Antibody Fv variants against Acinetobacter alkyl hydroperoxide reductase subunit F

Target, alkyl hydroperoxide reductase subunit F (possibly a single domain): MLDTNTSAQLKTLLERLESPIEIVASLNGSDKSDKIKELVTEIAALSDQVTARFDGQNDRKPSFGIAKVGEQPRVFFAGLPMGHEFTSLILALLQVSGLCTESF

Starting Fv, with VH and VL each numbered sequentially: VH: QVQLVQSGAEVKKPGASVKVSCKASGYTFTDYYINWMRQAPGQGLEWMGWINPGSGDTTYADKFQGRVTFTLDTSISTAYMELSRLRSDDTAVYYCARDLASWLFVLAYWGQGTLVTVSS VL: DVVMTQSPLSLPVTLGQPASISCRSSQSPLRPYEYLLRHWYLQKPGQSPQLLIYLVSFRASGVPDRFSGSGSGTDFTLKISRVEAEDVGVYYCMQTLHGTATFGQGTKLEIK

Predicted complex (target, then binder):
């Protein structure tokens, strides 16, 4: 699903994750669910700090959430992120991991 | 090596139009957006908009809407910016720049700039 | 309608000393992670601008590690741990919310 250039760029950006994160997908039997599973699996393969699981129970299906490992998901996507939404997905991974978090 | 090479300096009268070219090399032209900026003498940078060479889609900054047009010739990997109804305050150096990634709006590679002088 | 306000606008610094430039946006992003859409450029005398820092804190290729970026919400900072002569120029912050871009006014760094 990801082309070679995008994968290489993401691998570099994901080296900056500040803590392990988990993607939790809530899927149905649709073609969109299969594509979300493919995308999430590809992203998780780019970093050992990213894990994925597909046993989510969100009422909106297909969807997925992003969380620090051990916490509840804080950011949700209700479909396959494309175009502008893809940038938002990557920014969400970085921010949820703690990158440039607010501190007082 | 990614390079953006712009056309030479232009001198124009008020009311005329100018067309600046930006020839790209070292990458697949249709895979990355081209952005246009300008910088008036002694002033800061101003974003004018972008064009997606893969789709032809454009976005223009509000200030330039209706006066600026971005076009392409993909056969020679070249983007163009045309600004019409020129005024003296359009005197500036005009820059093209390529995004860092096709999904990330960050100006990683810049052309050398093109001075456009509008004088009465 | 986002305004990016840099401070200071003029920054004279002694060689080898630290420097800090701040950038404040007039509006908070609608989504929390959108604050990452903040970037820094350096325009050296007589040159085109060059990317310095992107996504708040990522150094562009070839940028020395004496440059660092940080920030959150509406407040963003570029730091130079030890200023060198080659760091002279005008620094611009940029935001890229909503598919558009806005630059700050620029900060002119000079060696005093």
């Amino acid at each position: 699903m990801l082309d070679t250039n995008t994968s290489a760029q993401l691998k570099t950006l994901l080296e900056r994750l500040e803590s392990p994160i988990e993607i939790v997908a809530s899927l149905n039997g649709s073609d969109k669910s299969d594509k979300i599973k493919e995308l999430v699996t590809e992203i998780a393969a780019l970093s050992d700090q990213v894990t994925a699981r597909f046993d989510g129970q969100n009422d909106r299906k297909p969807s997925f959430g992003i969380a620090k490992v051990g916490e509840q998901p804080r950011v949700f996507f209700a479909g396959l992120p494309m175009g502008h939404e893809f940038t938002s997905l990557i920014l969400a991974l970085l921010q949820v991991s703690g990158l440039c978090t607010e501190s007082f | 090596q990614v390079q953006l090479v712009q056309s030479g300096a232009e001198v124009k009268k008020p009311g005329a139009s100018v067309k600046v070219s930006c020839k790209a090399s070292g990458y697949t032209f249709t895979d990355y957006y081209i952005n246009w900026m300008r910088q008036a003498p002694g002033q800061g940078l101003e974003w004018m908009g972008w064009i997606n060479p893969g789709s032809g889609d454009t976005t223009y900054a509000d200030k330039f809407q209706g006066r600026v047009t971005f076009t392409l010739d993909t056969s020679i990997s070249t983007a163009y910016m045309e600004l019409s109804r020129l005024r003296s305050d359009d005197t500036a150096v005009y820059y093209c720049a390529r995004d860092l990634a096709s999904w990330l709006f960050v100006l990683a590679y810049w052309g050398q700039g093109t001075l456009v002088t509008v004088s009465s | 309608d986002v305004v990016m306000t840099q401070s200071p606008l003029s920054l004279p610094v002694t060689l080898g000393q630290p420097a800090s430039i701040s950038c404040r946006s007039s509006q908070s992003p609608l989504r929390p992670y959108e604050y990452l859409l903040r970037h820094w450029y350096l325009q050296k005398p007589g040159q085109s601008p060059q990317l310095l820092i992107y996504l708040v804190s990522f150094r562009a290729s070839g940028v020395p590690d004496r440059f660092s970026g940080s920030g959150s919400g509406t407040d963003f900072t570029l730091k130079i741990s030890r200023v060198e002569a080659e760091d002279v120029g005008v620094y611009y912050c940029m935001q890229t919310l909503h598919g558009t871009a806005t630059f700050g006014q620029g900060t002119k760094l000079e060696i005093k």

All structures and outcomes described here are computed predictions, and none is a measurement.

1. The substitution is W to N at position 103 of VH, in CDR-H3. The tryptophan lies against target L10, L13, F86, T87 and I90, and hydrogen-bonds to Q9 and, through its backbone, T87. Predicted binding is reduced, and the starting Fv remains the working design. The variant cannot be placed reliably on the target, probably because a small amide cannot cover this largely nonpolar helical surface.

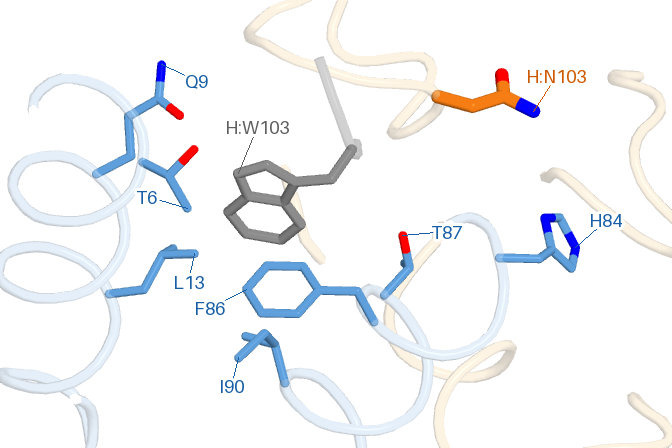
W to N at VH 103, overlaid on the earlier pose, with the old side chain gray, the new one orange, and target residues including Q9, L13 and F86 blue. Here and below, any dashes link polar atoms that lie close in one sampled model; only those that persist from model to model count as bonds in the text.

2. In CDR-L1, the variant has L to T at position 36 of VL, where leucine contacts target L91 and Q95. It is a poorer predicted binder and is set aside. Its binding geometry is uncertain, but the shorter, more polar threonine is likely a worse partner for target L91.

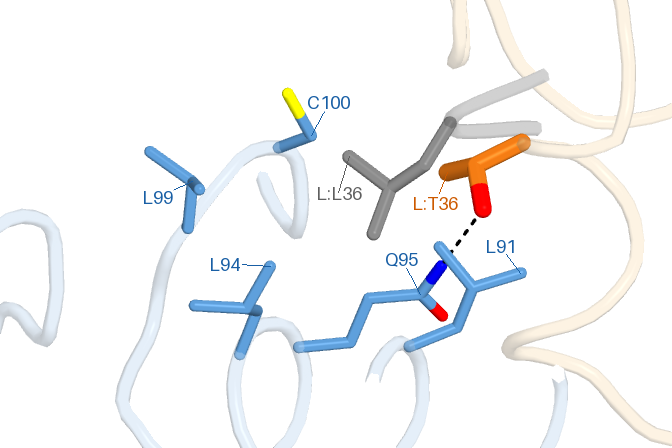
L to T at VL 36, with target L91, L94 and Q95.

3. A to G at position 108 of VH alters a CDR-H3 residue with no persistent target contact. Predicted affinity increases, and G108 enters the working design. Glycine makes no persistent contact either, so any benefit is presumably indirect, perhaps through loop conformation.

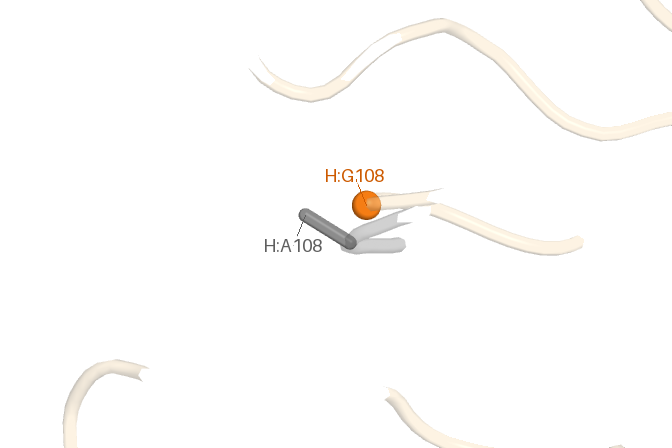
A to G at VH 108, with no target residue near enough to show.

4. D to N at position 99 of VH also alters a CDR-H3 residue without a stable target contact. The substitution is expected to enhance affinity and is carried forward. Asparagine removes a negative charge while keeping a similar shape, but gains no contact that would explain the result.

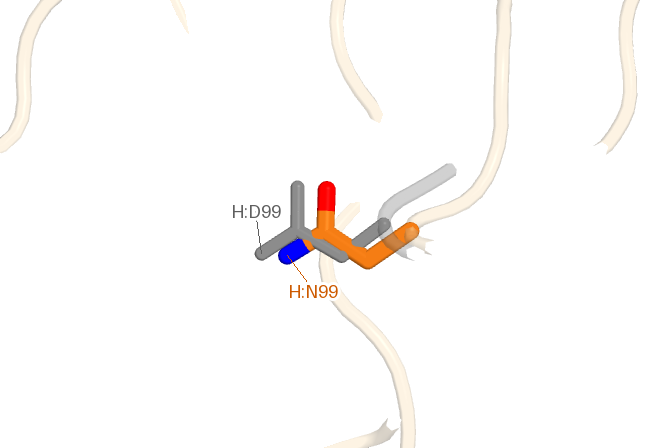
D to N at VH 99, with no target residue in range.

5. The variant carries Y to F at position 32 of VH, in CDR-H1, where tyrosine grazes target N5. Predicted binding is essentially unchanged, and Y32 stays. Phenylalanine loses the marginal contact, which suggests that it contributes little.

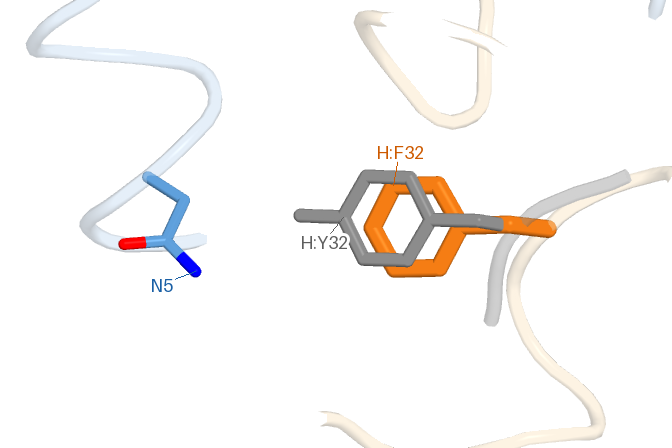
Y to F at VH 32, with target N5.

6. L to V at position 104 of VH is combined with Y to R at position 33 of VL. The leucine only brushes target T87, whereas the tyrosine rests on target S88, L91, A92 and Q95. Predicted affinity decreases sharply, and neither substitution is kept. No dependable arrangement of the complex emerges. A charge beside target L91 and A92 is a plausible cause, although the two effects cannot be separated.

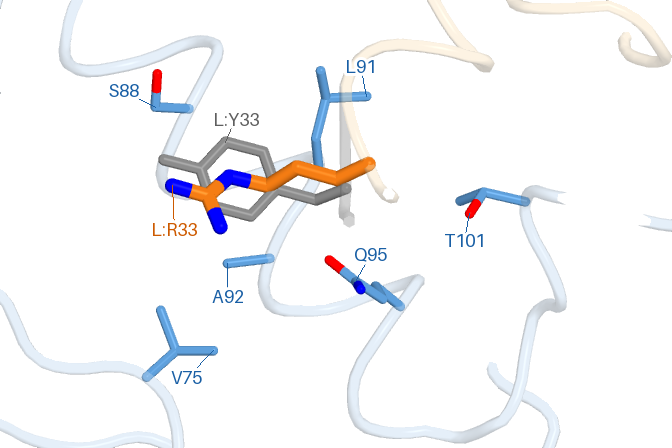
Y to R at VL 33, with target S88, L91, A92 and Q95.

7. S to K at position 57 of VL replaces a CDR-L2 serine whose backbone and side chain both hydrogen-bond to target R16. The variant is expected to be a weaker binder, so serine is retained. Lysine forms a salt bridge with target E18 and contacts L99, but these gains apparently do not repay the lost bonds to R16.

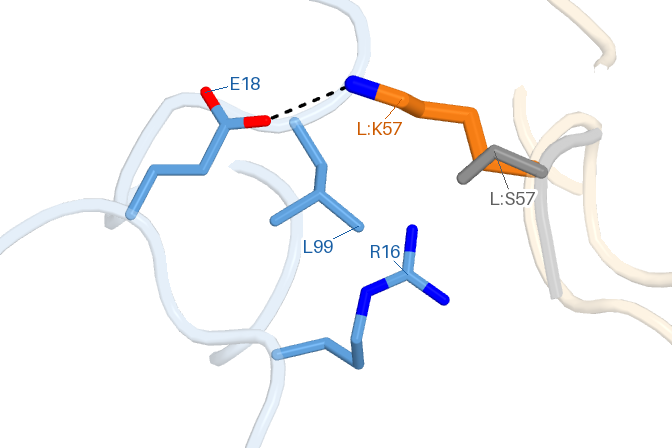
S to K at VL 57, with target R16, E18 and L99.

8. S to R at position 57 of VL replaces the same partner of target R16. Predicted binding is greatly reduced, and the working design stands. Arginine likewise exchanges target R16 for E18 and L99, while VL L36, Y54 and V56 lose their respective contacts with target L94, L13 and C100. This wider disturbance may explain why it fares worse than lysine.

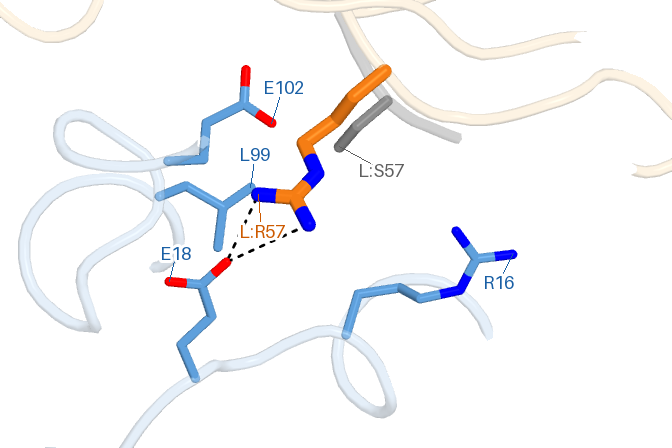
S to R at VL 57, with target R16, E18, L99 and E102.

9. The substitution is P to S at position 32 of VL, where proline makes glancing contact with target Q95. Predicted affinity stays about level, and proline is kept. Serine adds a hydrogen bond to Q95, which may do little more than replace bonds to water.

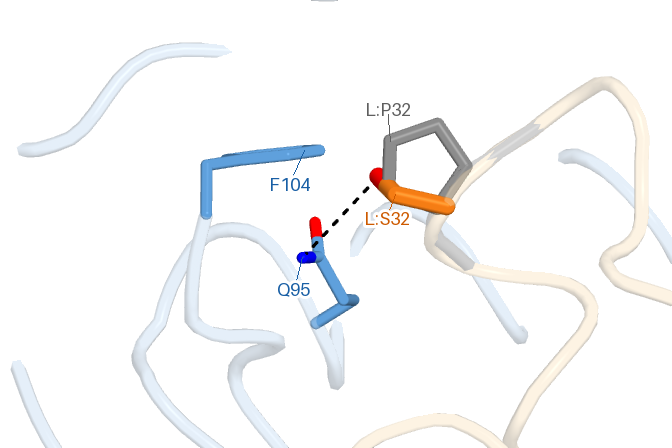
P to S at VL 32, with target Q95 and F104.

10. VL receives L to Y at position 37 and T to I at position 100. The leucine contacts target L91, while the CDR-L3 threonine has no lasting target contact. This variant is a much poorer predicted binder and is dropped. Tyrosine touches target T87 and L91 and hydrogen-bonds to S88, isoleucine gains no contact, and VL L36 loses target L94. The larger ring may disturb neighboring packing, but a contribution from the isoleucine cannot be excluded.

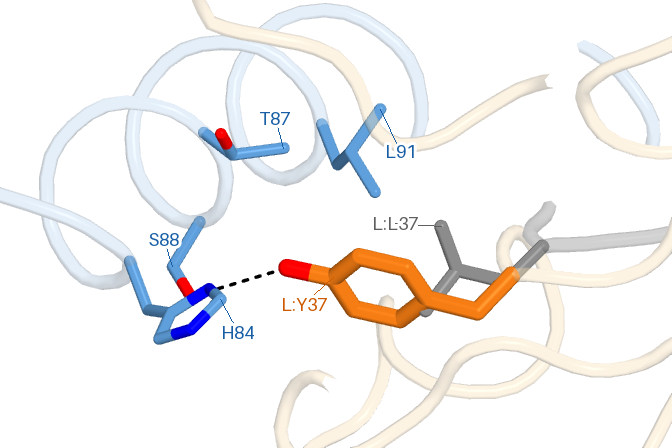
L to Y at VL 37, with target H84, T87, S88 and L91.

11. L to I at position 37 accompanies F to M at position 58, both in VL. The leucine meets target L91, and the phenylalanine sits among target L13, R16, L94 and L99. The pair is expected to reduce affinity substantially and is not adopted. Isoleucine keeps its contact, but methionine no longer reaches target L94. VL L36 also loses target L94, and VL Y54 loses target L13. Side-chain shape therefore seems to matter beyond hydrophobicity, though either substitution could be responsible.

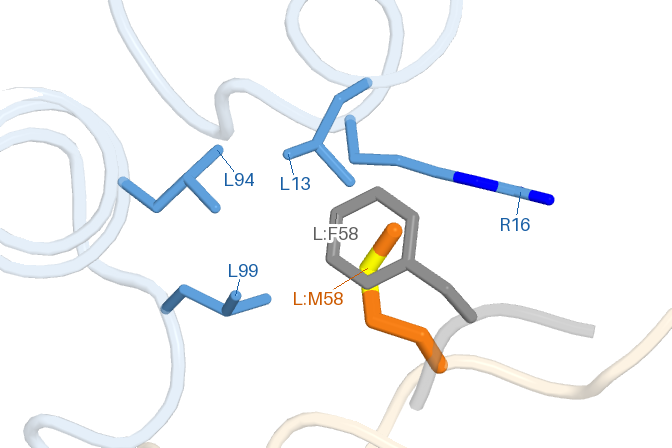
F to M at VL 58, with target L13, R16, L94 and L99.

12. The variant has L to S at position 36 of VL, where leucine now contacts target L91, L94 and C100. There is a large decrease in predicted affinity, and leucine stays. As with threonine, the binding geometry is unresolved, consistent with a need for a sizeable nonpolar side chain here.

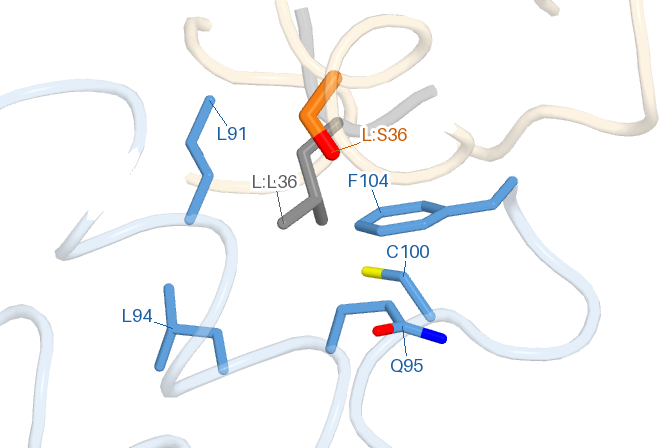
L to S at VL 36, with target L91, L94 and C100.

13. L to S at position 100 of VH is paired with S to W at position 57 of VL. The original leucine skims target Q9, and the original serine bonds to target R16. The variant is expected to be a far weaker binder and is discarded. It has no reliable modelled placement. Tryptophan may be too bulky beside R16, but its effect is not isolated.

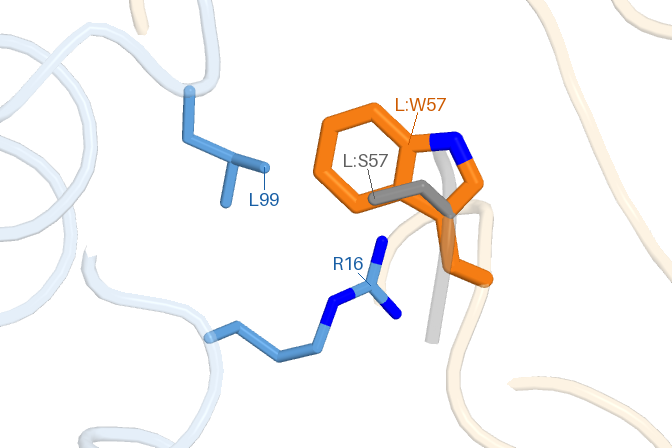
S to W at VL 57, with target R16 and L99.

14. Y to D at position 32 of VH comes with S to Y at position 57 of VL. The old residues respectively graze target N5 and hydrogen-bond to target R16. Predicted binding is reduced, and neither is replaced in the working design. Aspartate has no stable contact. The new tyrosine keeps the backbone bond to R16, lies against target L99 and bonds to its backbone, while VL V56 loses target C100. Loss of the serine side-chain bond may again contribute, as may the added VH charge.

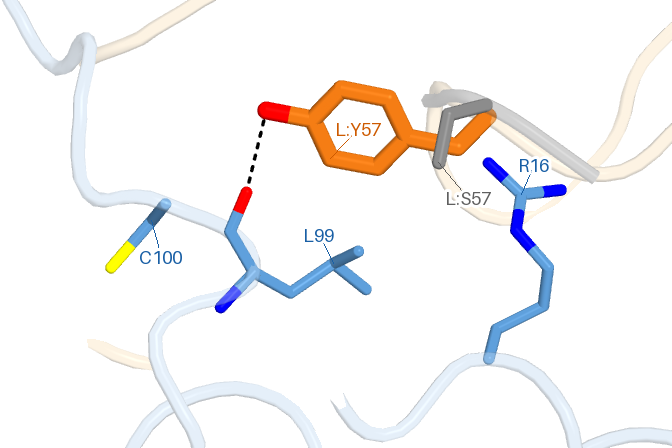
S to Y at VL 57, with target R16, L99 and C100.

15. VL receives Y to F at position 33 and Y to L at position 35. Y33 rests on target S88, L91, A92 and Q95, while Y35 only brushes target C100 in the working design. Predicted binding is improved, and both substitutions are carried forward. Phenylalanine keeps the ring's contacts and adds target V75, while leucine remains marginal at C100. Removing the hydroxyl may suit the nonpolar surface around V75, but neither substitution can be credited alone.

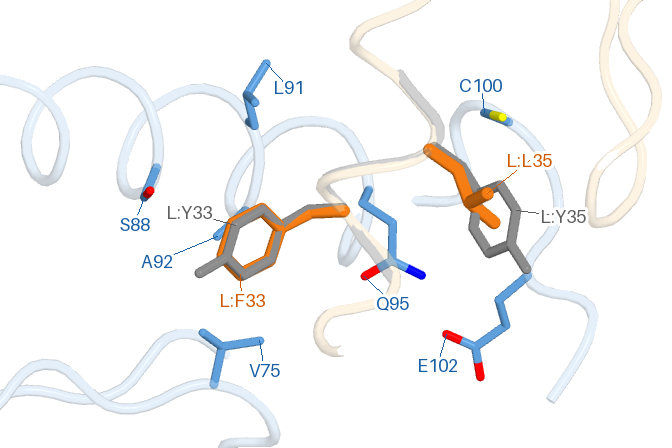
Y to F at VL 33 and Y to L at VL 35, with target V75, L91, A92 and C100.

16. L to R at position 55 of VL changes a CDR-L2 leucine that contacts target L91. Predicted affinity decreases steeply, so leucine is retained. The variant finds no well-defined position on the target, probably because a long, charged side chain is costly to bury against L91.

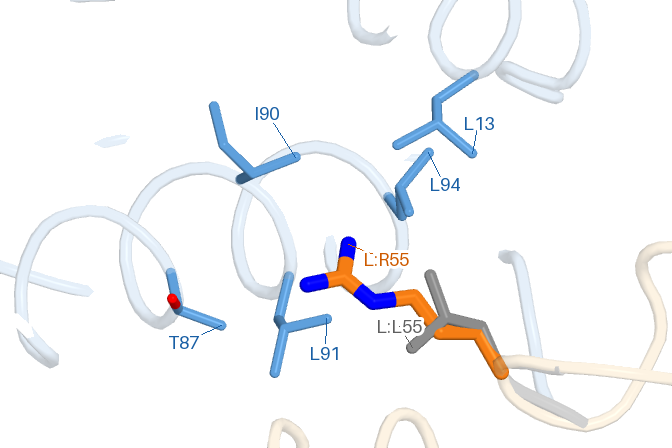
L to R at VL 55, overlaid on the earlier pose, with target L13, I90, L91 and L94.

17. The substitution is Y to I at position 54 of VL, a framework residue lying against target L13. The result is a far poorer predicted binder, which is not kept. Isoleucine makes no steady contact, and VL S57 loses a hydrogen bond to target R16, although VL L35 gains target F104. The tyrosine may both cover L13 and help position CDR-L2.

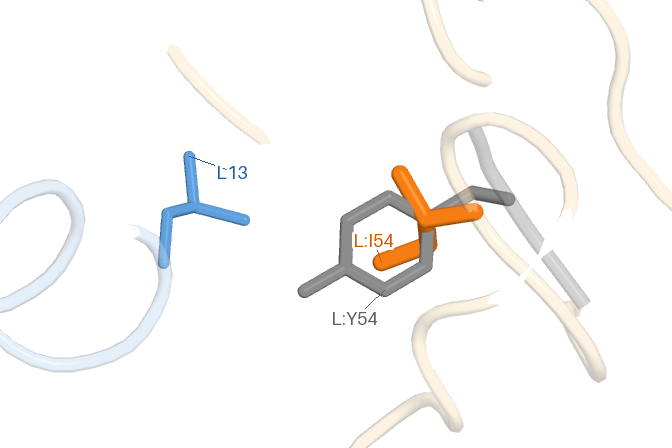
Y to I at VL 54, with target L13.

18. L to F at position 37 of VL replaces a leucine in contact with target L91. Predicted binding is strongly reduced, and leucine remains. Phenylalanine keeps L91 and adds target H84 and T87. VL P29 and L35 gain target F104, and VL P32 settles against target Q95, but VL R31 loses its hydrogen bond to target S88. The ring may shift CDR-L1 into a less favorable fit despite the added contacts.

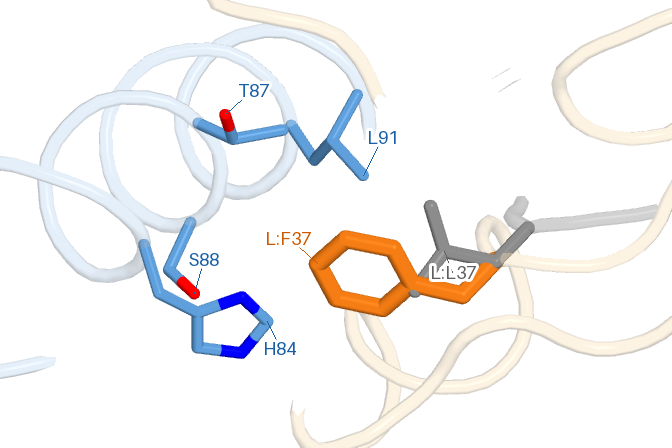
L to F at VL 37, with target H84, T87, S88 and L91.

Variant 15 ranks best overall. It carries D to N at position 99 and A to G at position 108 of VH, with Y to F at position 33 and Y to L at position 35 of VL. Its interface is modelled with confidence, and it is expected to be a much stronger binder than the starting Fv.

Final design: VH: QVQLVQSGAEVKKPGASVKVSCKASGYTFTDYYINWMRQAPGQGLEWMGWINPGSGDTTYADKFQGRVTFTLDTSISTAYMELSRLRSDDTAVYYCARNLASWLFVLGYWGQGTLVTVSS VL: DVVMTQSPLSLPVTLGQPASISCRSSQSPLRPFELLLRHWYLQKPGQSPQLLIYLVSFRASGVPDRFSGSGSGTDFTLKISRVEAEDVGVYYCMQTLHGTATFGQGTKLEIK

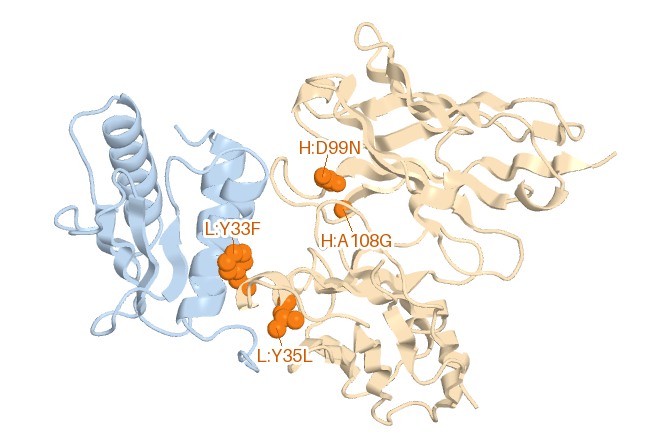
The final complex, with the target pale blue, the Fv pale orange, and side chains that differ from the start as orange spheres.

The predictions favor close nonpolar coverage of the target's helices. VH W103 supplies a large aromatic group over target L10, L13, F86 and I90. VL F33 and the leucines at VL 36, 37 and 55 surround target L91, while the rings of VL Y54 and F58 cover target L13, with F58 also reaching L94 and L99. Polar contacts come from the small VL S57, bonded to target R16, and from VL R31, which pairs with target E85 and S88 but is not itself varied. VH N99 and G108 are favored without steady target contact, and VL F33 and L35 are favored as a pair.

The predictions disfavor small polar residues at VH 103 or VL 36, arginine at VL 55, isoleucine at VL 54, aromatic rings at VL 37 and large side chains at VL 57. Against this target, they favor preserving the existing packing and hydrogen bonds over adding contacts at their expense.